The chemical problem here is a surface that puts exposed carboxylates right beside greasy side chains, so a binder has to cover nonpolar groups without leaving buried charges unpaired. The target is a 2Fe-2S ferredoxin from Alphaproteobacteria, and the binder is an antibody Fv. All structures and effects on binding are computed, not measured.

Target sequence: MAKITFVNRDGSETVVDARDGLSVMEVAIDNDVDIEAACEGSLACATCHMVVDSDWYDKLDPPSDEEEDMLDLAFGLTRTSRLTCQIRVSGAIDGLRVKLPDE

Starting design: VH: QVQLVQSGAEVKKPGASVKVSCKASGYGSNIGLMNWVRQATGQGLEWMGWMLFLLDLPGYAQKFQGRVTMTRNTSISTAYMELSSLRSEDTAVYYCARRRNREDKDARHALGVWGQGTTVTVSS VL: QSVLTQPPSVSAAPGQKVTISCSGSSSIIGKNPIYWYQQLPGTAPKLLIYSNNFRPSGIPDRFSGSKSGTSATLGITGLQTGDEADYYCGTALYKRLFYRVFGGGTKLTVL

Backbone model:
């Protein structure tokens, strides 16, 4: 279990108690967070991109080389950007905050 | 520091194809989008497309759609650009170019590393 | 016809300042960062300015960039004979999968 906060584009927050085994992208979809996720986590697009809070970025497992490649196609990329399909829910991420990128 | 080393000059007849290679060397950096840019003698730079290196995903400029194929071999860090149905107008220097090492968002899409260029001459 | 328009040539004496303009639509220049490249005769282009006004390491501060409205500008102060080159502006179209656009180029002559 992990509590995840999604910061929407208008600044409102969606807070979810997420079960282990899901990706952060799947949690976002299941809770109607406005994420496109066009490739459904297959790493063939960058539409599950979110900006990780700076307090959390270094606590996550680093992105794979493949995730780093795909991030080159992400709109609104920042230094703490991740593809949320690549982040798995566990107790280690309890309290995670992520923000939807600007359009 | 990343270097891009391209294959040697080519002379081709109209209707043939050419395949230019671009080998990346240097430690540890993610390549990302490998861009291909050409320049006819006395002319400006013309973008042909990019190839997302690890994921084998190309994006081609409309002008070259149907004639260009961009590929790669990850085991030797080499990108390829193949242009078919060559015409005299395709005579140019062909460059590969990419970003430097992984940087913040401000530098990520800059073409900070260029190959030396490959001259392709198309003549009958 | 280029989406980004540059003057075909500019010239100035050593020690002087020059500016090179890059004009386009607000949907291109207003929404995407502008890059500048130097191409010395017989060589590959080299990045001079990224993201409108940043210099990569190794580029002297007499090279500067700015952007306003539908125009971007490369400035070169303390002009040297070794600055004689072609200069290109360019951009990556953020909402078109980072497809590249280059200006037509400007030949700088140092007299």
């Amino acid at each position: 279990m992990a509590k995840i906060t999604f910061v929407n584009r208008d600044g409102s927050e969606t807070v979810v108690d997420a079960r282990d085994g899901l990706s952060v992208m799947e949690v976002a979809i299941d809770n109607d967070v406005d994420i496109e996720a066009a490739c459904e986590g297959s790493l063939a697009c960058a539409t599950c991109h979110m900006v990780v809070d700076s307090d959390w970025y270094d606590k996550l497992d680093p992105p794979s080389d493949e995730e780093e490649d795909m991030l080159d196609l992400a709109f609104g990329l920042t230094r703490t950007s991740r593809l949320t399909c690549q982040i798995r829910v566990s107790g280690a991420i309890d309290g995670l905050r992520v923000k939807l990128p600007d359009e | 520091q990343v270097q891009l080393v391209q294959s040697g000059a080519e002379v081709k007849k109209p209707g043939a194809s050419v395949k230019v290679s671009c080998k990346a060397s240097g430690y540890g950096s993610n390549i990302g989008l490998m861009n291909w840019v050409r320049q006819a003698t006395g002319q400006g730079l013309e973008w042909m497309g990019w190839m997302l290196f690890l994921l084998d995903l190309p994006g081609y400029a409309q002008k070259f759609q149907g004639r260009v194929t961009m590929t790669r071999n990850t085991s030797i860090s080499t990108a390829y650009m193949e242009l078919s149905s060559l015409r005299s107008e395709d005579t140019a220097v062909y460059y590969c170019a990419r970003r430097r090492n992984r940087e913040d968002k401000d530098a990520r899409h800059a073409l900070g590393v260029w190959g030396q260029g490959t001259t392709v001459t198309v003549s009958s | 016809q280029s989406v980004l328009t540059q003057p075909p040539s500019v010239s100035a004496a050593p020690g002087q300042k020059v500016t090179i303009s890059c004009s386009g639509s607000s949907s291109i220049i207003g929404k995407n960062p502008i890059y500048w490249y130097q191409q010395l005769p017989g060589t590959a282009p080299k990045l001079l300015i990224y993201s409108n006004n940043f210099r990569p390491s190794g580029i002297p501060d007499r090279f500067s960039g700015s952007k306003s409205g539908t125009s971007a500008t490369l400035g070169i102060t303390g002009l040297q004979t070794g600055d004689e080159a072609d200069y290109y502006c360019g951009t990556a179209l953020y909402k078109r999968l980072f497809y590249r656009v280059f200006g037509g180029g400007t030949k700088l002559t140092v007299l």

H: and L: mark the binder's heavy and light chains, each numbered sequentially, and unprefixed residues belong to the target. At the start, H:Arg99, H:Arg102 and H:Arg108 meet Glu68 and Asp72 on an acidic helix, CDR-H2 leucines cover Asp69 and Met70, and CDR-L3 lies against Leu73 through Phe75. Each design is built on the best so far, the incumbent.

Changing H:lysine 105 to proline appears beneficial to predicted binding, and this design becomes the incumbent. The lysine, in CDR-H3, rests on Leu77, whereas proline extends that contact along the target loop to Thr78 and Arg79. Its ring also restricts the backbone, which may help hold CDR-H3 in a suitable shape.

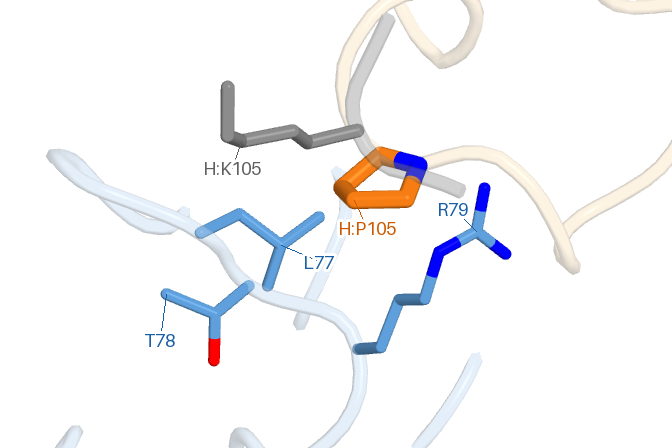
H:lysine 105 (gray) to proline (orange), with target residues Leu77, Thr78 and Arg79 in blue. Each close-up shows one of several predicted models, with close polar atoms joined by dashes; the discussion ignores those that don't recur across predictions.

Relative to the incumbent, H:leucine 52 to isoleucine gives a predicted equivalent binder, so leucine stays. This CDR-H2 side chain keeps Asp69 and Met70 and adds Leu73, while H:Arg99 gains a salt bridge to Asp69. The loss of backbone hydrogen bonds from H:Leu33 and H:Leu54 may cancel those gains.

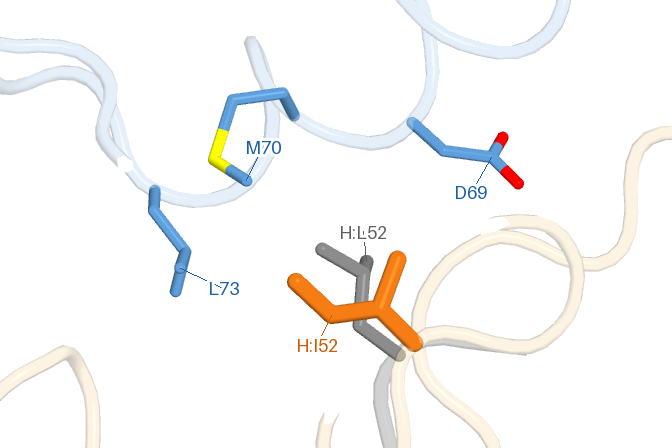
H:leucine 52 to isoleucine, with Asp69, Met70 and Leu73.

The next design combines H:leucine 52 to isoleucine, H:leucine 54 to phenylalanine and L:phenylalanine 98 to leucine. The prediction is looser binding, and none is kept. H:Phe54 reaches Leu43 but gives up Asp65 and Asp69, L:Leu98 loses Ala74, and CDR-H1 loses hydrogen bonds to the helix. The cost cannot be assigned to any single substitution.

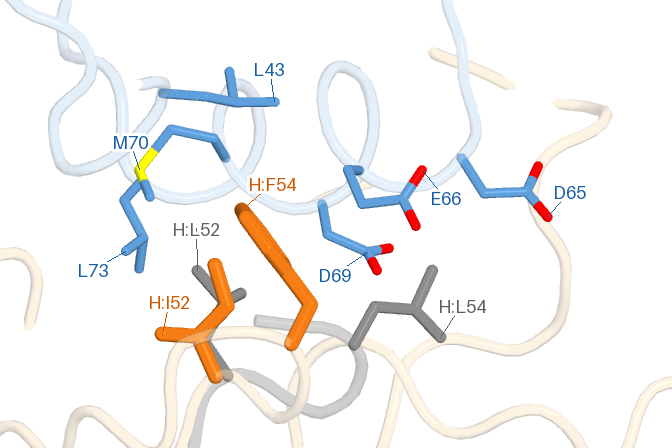
H:leucine 54 to phenylalanine and H:leucine 52 to isoleucine, with Leu43, Glu66, Asp69 and Met70.

With H:isoleucine 31 changed to serine, binding is expected to decrease, so isoleucine remains. In CDR-H1, it only grazes Asp69, while serine hydrogen-bonds to that acid. However, the pose shifts, breaking the H:Asn30 bond to Asp69 and the H:Leu33 bond to Asp72, and taking H:Leu52 off Met70. The new contacts apparently do not repay these losses.

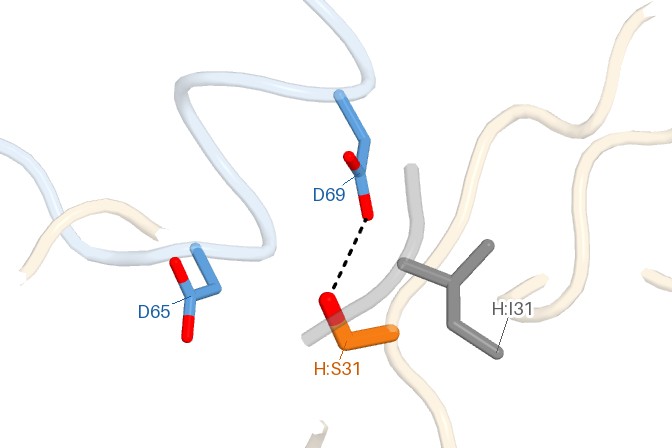
H:isoleucine 31 to serine near Asp65 and Asp69, with the old binder laid onto the new pose.

Should H:leucine 57 become lysine, the target is predicted to be held about as tightly, and the incumbent stands. This CDR-H2 leucine merely brushes Ala44, Met70 and Leu73, and lysine settles against Leu73. The position seems peripheral enough to tolerate a charge.

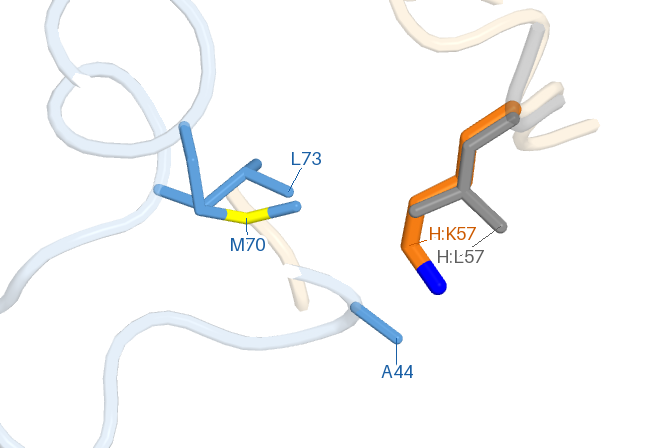
H:leucine 57 to lysine, with Ala44, Met70 and Leu73.

Together, H:histidine 109 to arginine, L:tyrosine 94 to methionine and L:phenylalanine 98 to leucine appear highly beneficial to modelled binding, and all three carry forward. H:Arg109 keeps histidine's hydrogen bond to the Asp72 backbone, adds one to the Ala74 backbone, and lies against Asp72 and Leu77. Arginine's reach and multiple donors plausibly suit the carbonyls exposed where a helix ends. In CDR-L3, L:Met94 covers Leu73 as well as Phe75, while L:Leu98 retains only Leu73. The pose also shifts and CDR-H1 loses hydrogen bonds, so credit belongs to the combination.

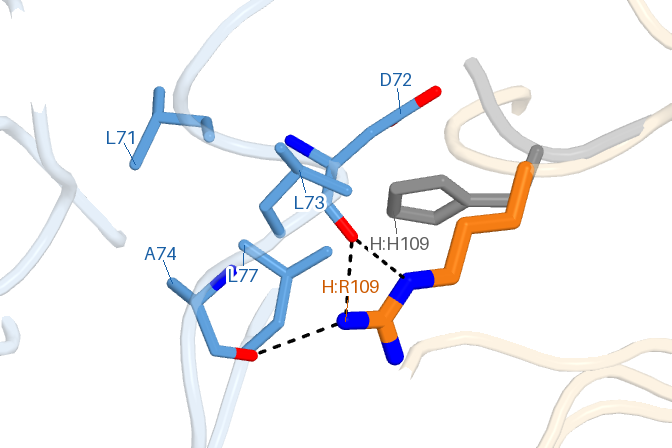
H:histidine 109 to arginine near Asp72, Ala74 and Leu77, with the old binder laid onto the new pose.

Compared with this new incumbent, H:arginine 108 to histidine makes a far poorer predicted binder and is dropped. The arginine now pairs with Glu68, rests on Leu77, and hydrogen-bonds to Tyr57 and the backbone of Thr78 and Arg79. Shorter, mostly neutral histidine probably cannot span that network, though the variant cannot be placed reliably enough to read its contacts.

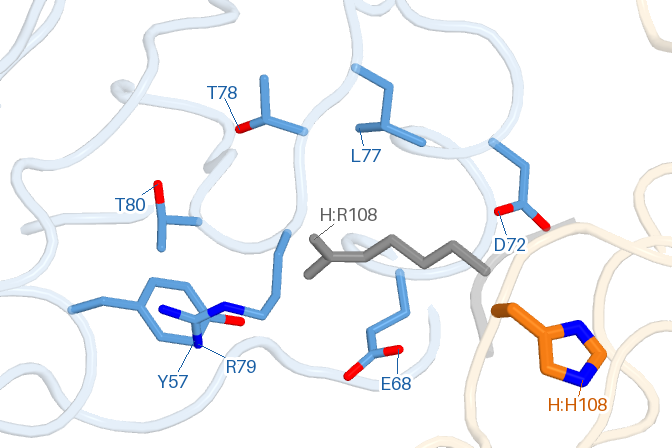
H:arginine 108 to histidine, with Tyr57, Glu68 and Leu77 through Thr80.

For H:leucine 52 to valine, the prediction is much looser binding, so leucine stays again. Leucine sits on Asp69 and Met70, but valine only skims Asp69 and Leu73. Since isoleucine is tolerated on an earlier incumbent and shares valine's branching, lost reach is the likelier explanation.

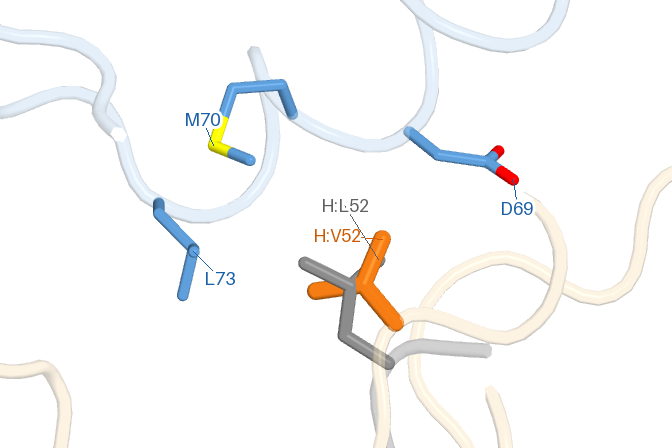
H:leucine 52 to valine, with Asp69, Met70 and Leu73.

Once L:methionine 94 is changed to arginine, binding is expected to stay level, and methionine is retained. Arginine still touches Phe75 and trades packing against Leu73 for a hydrogen bond to its backbone. Elsewhere, H:Arg99 switches from Glu68 to Asp65. These look like roughly even exchanges.

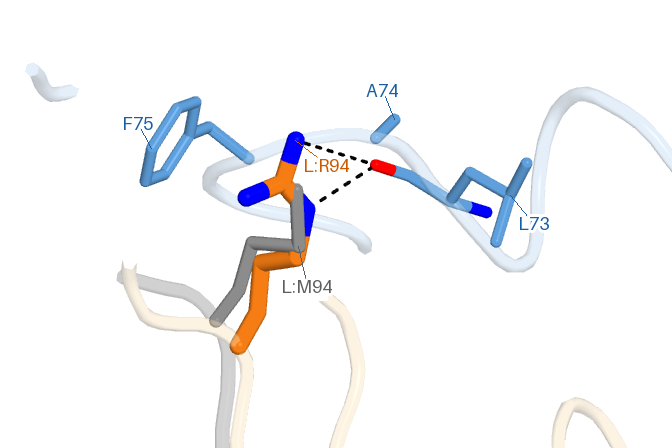
L:methionine 94 to arginine, with Leu73, Ala74 and Phe75.

If H:arginine 108 goes to tyrosine, the target is predicted to be held far more weakly, so the incumbent stands. No trustworthy pose emerges to explain this. Tyrosine offers bulk and a hydroxyl, which suggests that the missing ingredients are arginine's charge and spread of hydrogen-bond donors.

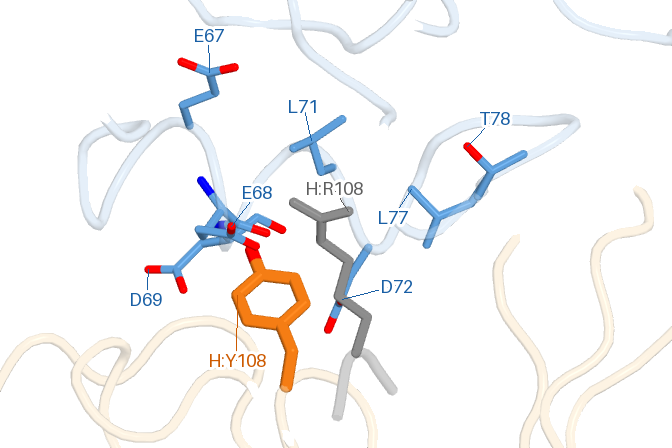
H:arginine 108 to tyrosine near Glu68, Asp72 and Leu77, with the variant laid onto the earlier pose.

Changing H:proline 105 to isoleucine appears strongly detrimental to computed binding and is not kept. Proline now touches Tyr57 and Arg79, while isoleucine keeps only Arg79, and H:Arg99 moves from Glu68 to Asp69. With proline ahead of both lysine and isoleucine, ring shape or backbone restraint probably matters more than greasiness.

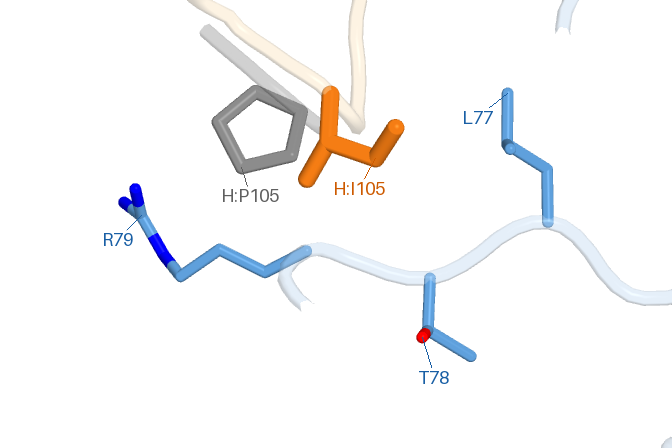
H:proline 105 to isoleucine near Leu77, Thr78 and Arg79, with the old binder laid onto the new pose.

Relative to the incumbent, H:arginine 99 to phenylalanine yields a much poorer predicted binder and is set aside. A salt bridge to Glu68 gives way to an aromatic ring against Asp72, and H:Pro105 loses Tyr57. The ring likely shields a carboxylate from water without compensating its charge.

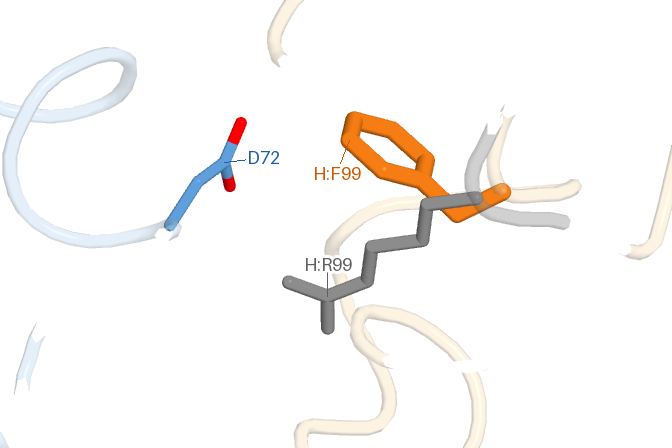
H:arginine 99 to phenylalanine near Asp72, with the old binder laid onto the new pose.

For H:leucine 54 to phenylalanine alone, the prediction is tighter binding, making this the incumbent. Leucine here contacts only Glu66, while the larger ring also reaches Leu43 and Asp69, which seems to outweigh H:Leu55 leaving Met70. The same substitution belongs to an earlier losing combination, with different partners and a different starting pose, so a group's result need not apply to each member.

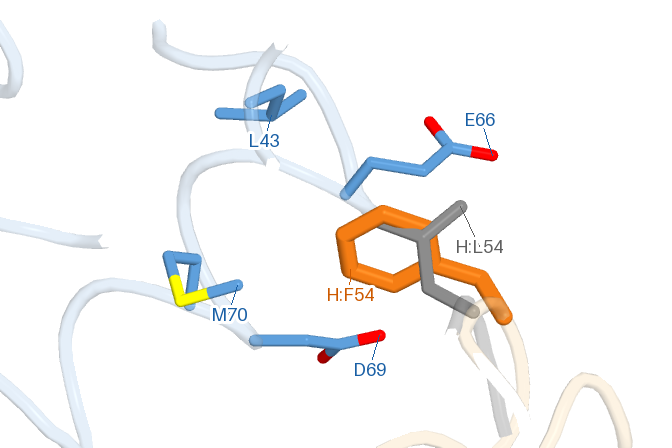
H:leucine 54 to phenylalanine, with Leu43, Glu66, Asp69 and Met70.

With H:leucine 55 changed to isoleucine, binding is expected to remain about level, and leucine stays. Both isomers touch Ala44 from CDR-H2. Isoleucine also recovers Met70, but that extra contact brings no clear advantage.

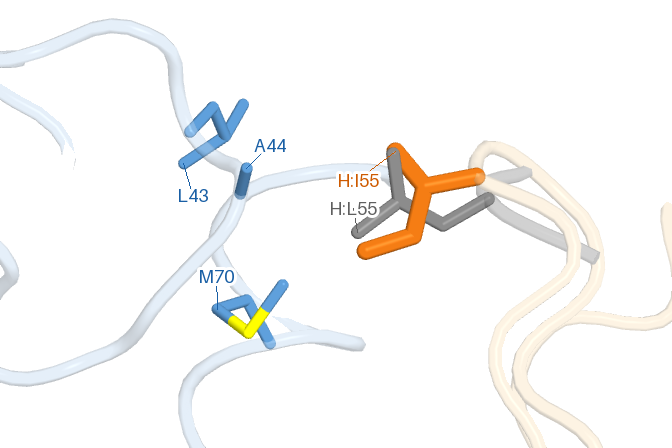
H:leucine 55 to isoleucine, with Leu43, Ala44 and Met70.

Should H:glycine 32 to histidine, H:aspartate 106 to glutamine and H:arginine 108 to histidine be adopted together, the predicted hold is far weaker, so none carries forward. Glycine scarcely meets Asp69, whereas H:His32 hydrogen-bonds to it and touches Asp65. H:Gln106 replaces a salt bridge to Arg79 with a hydrogen bond. H:His108 does likewise at Glu68 and loses the bonds to Tyr57 and the loop backbone. Its poor showing alone makes it the main suspect, though the other substitutions are not isolated.

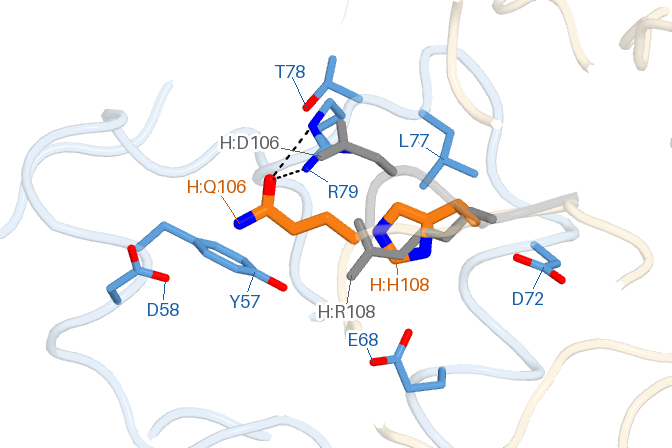
H:arginine 108 to histidine and H:aspartate 106 to glutamine, with Tyr57, Glu68, Leu77 and Arg79.

The best design overall carries H:Phe54, H:Pro105, H:Arg109, L:Met94 and L:Leu98. It is predicted to bind far better than the start, with a confidently modelled interface.

Final design: VH: QVQLVQSGAEVKKPGASVKVSCKASGYGSNIGLMNWVRQATGQGLEWMGWMLFFLDLPGYAQKFQGRVTMTRNTSISTAYMELSSLRSEDTAVYYCARRRNREDPDARRALGVWGQGTTVTVSS VL: QSVLTQPPSVSAAPGQKVTISCSGSSSIIGKNPIYWYQQLPGTAPKLLIYSNNFRPSGIPDRFSGSKSGTSATLGITGLQTGDEADYYCGTALMKRLLYRVFGGGTKLTVL

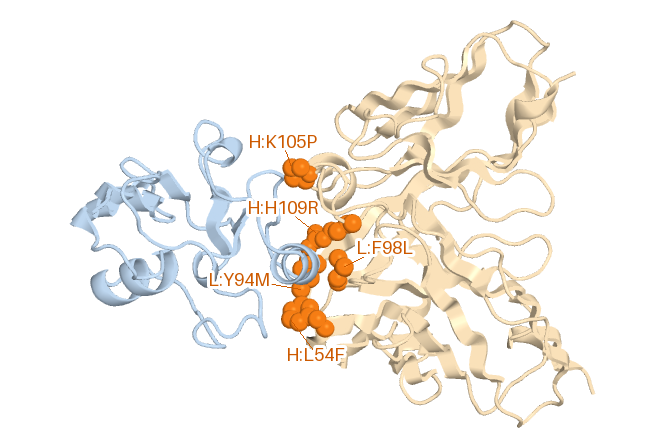
The whole final complex, with the target pale blue, the binder pale orange and side chains that differ from the start as orange spheres.

For this target, the predictions favor an arginine-rich CDR-H3. H:Arg99 and H:Arg102 pair with the helix acids, H:Arg108 links Glu68 to Tyr57 and the neighboring loop, and H:Arg109 bonds to backbone at the helix end, although H:Arg102 is never varied and H:Arg109 is never tested alone. Beside them, H:Pro105 fits against Tyr57 and Arg79, and H:Asp106 pairs with Arg79.

Around that charged center, they favor nonpolar side chains with enough reach: leucine or isoleucine at H:52 and H:55, and phenylalanine at H:54 in the final pose. H:Leu33, H:Trp50 and L:Leu98 cover Leu73, while H:57 tolerates lysine and L:94 arginine. They argue against aromatic replacements for H:Arg99 or H:Arg108, shortening H:Leu52, giving up H:Pro105, and putting serine at H:31, where a new hydrogen bond comes at the expense of its neighbors' contacts.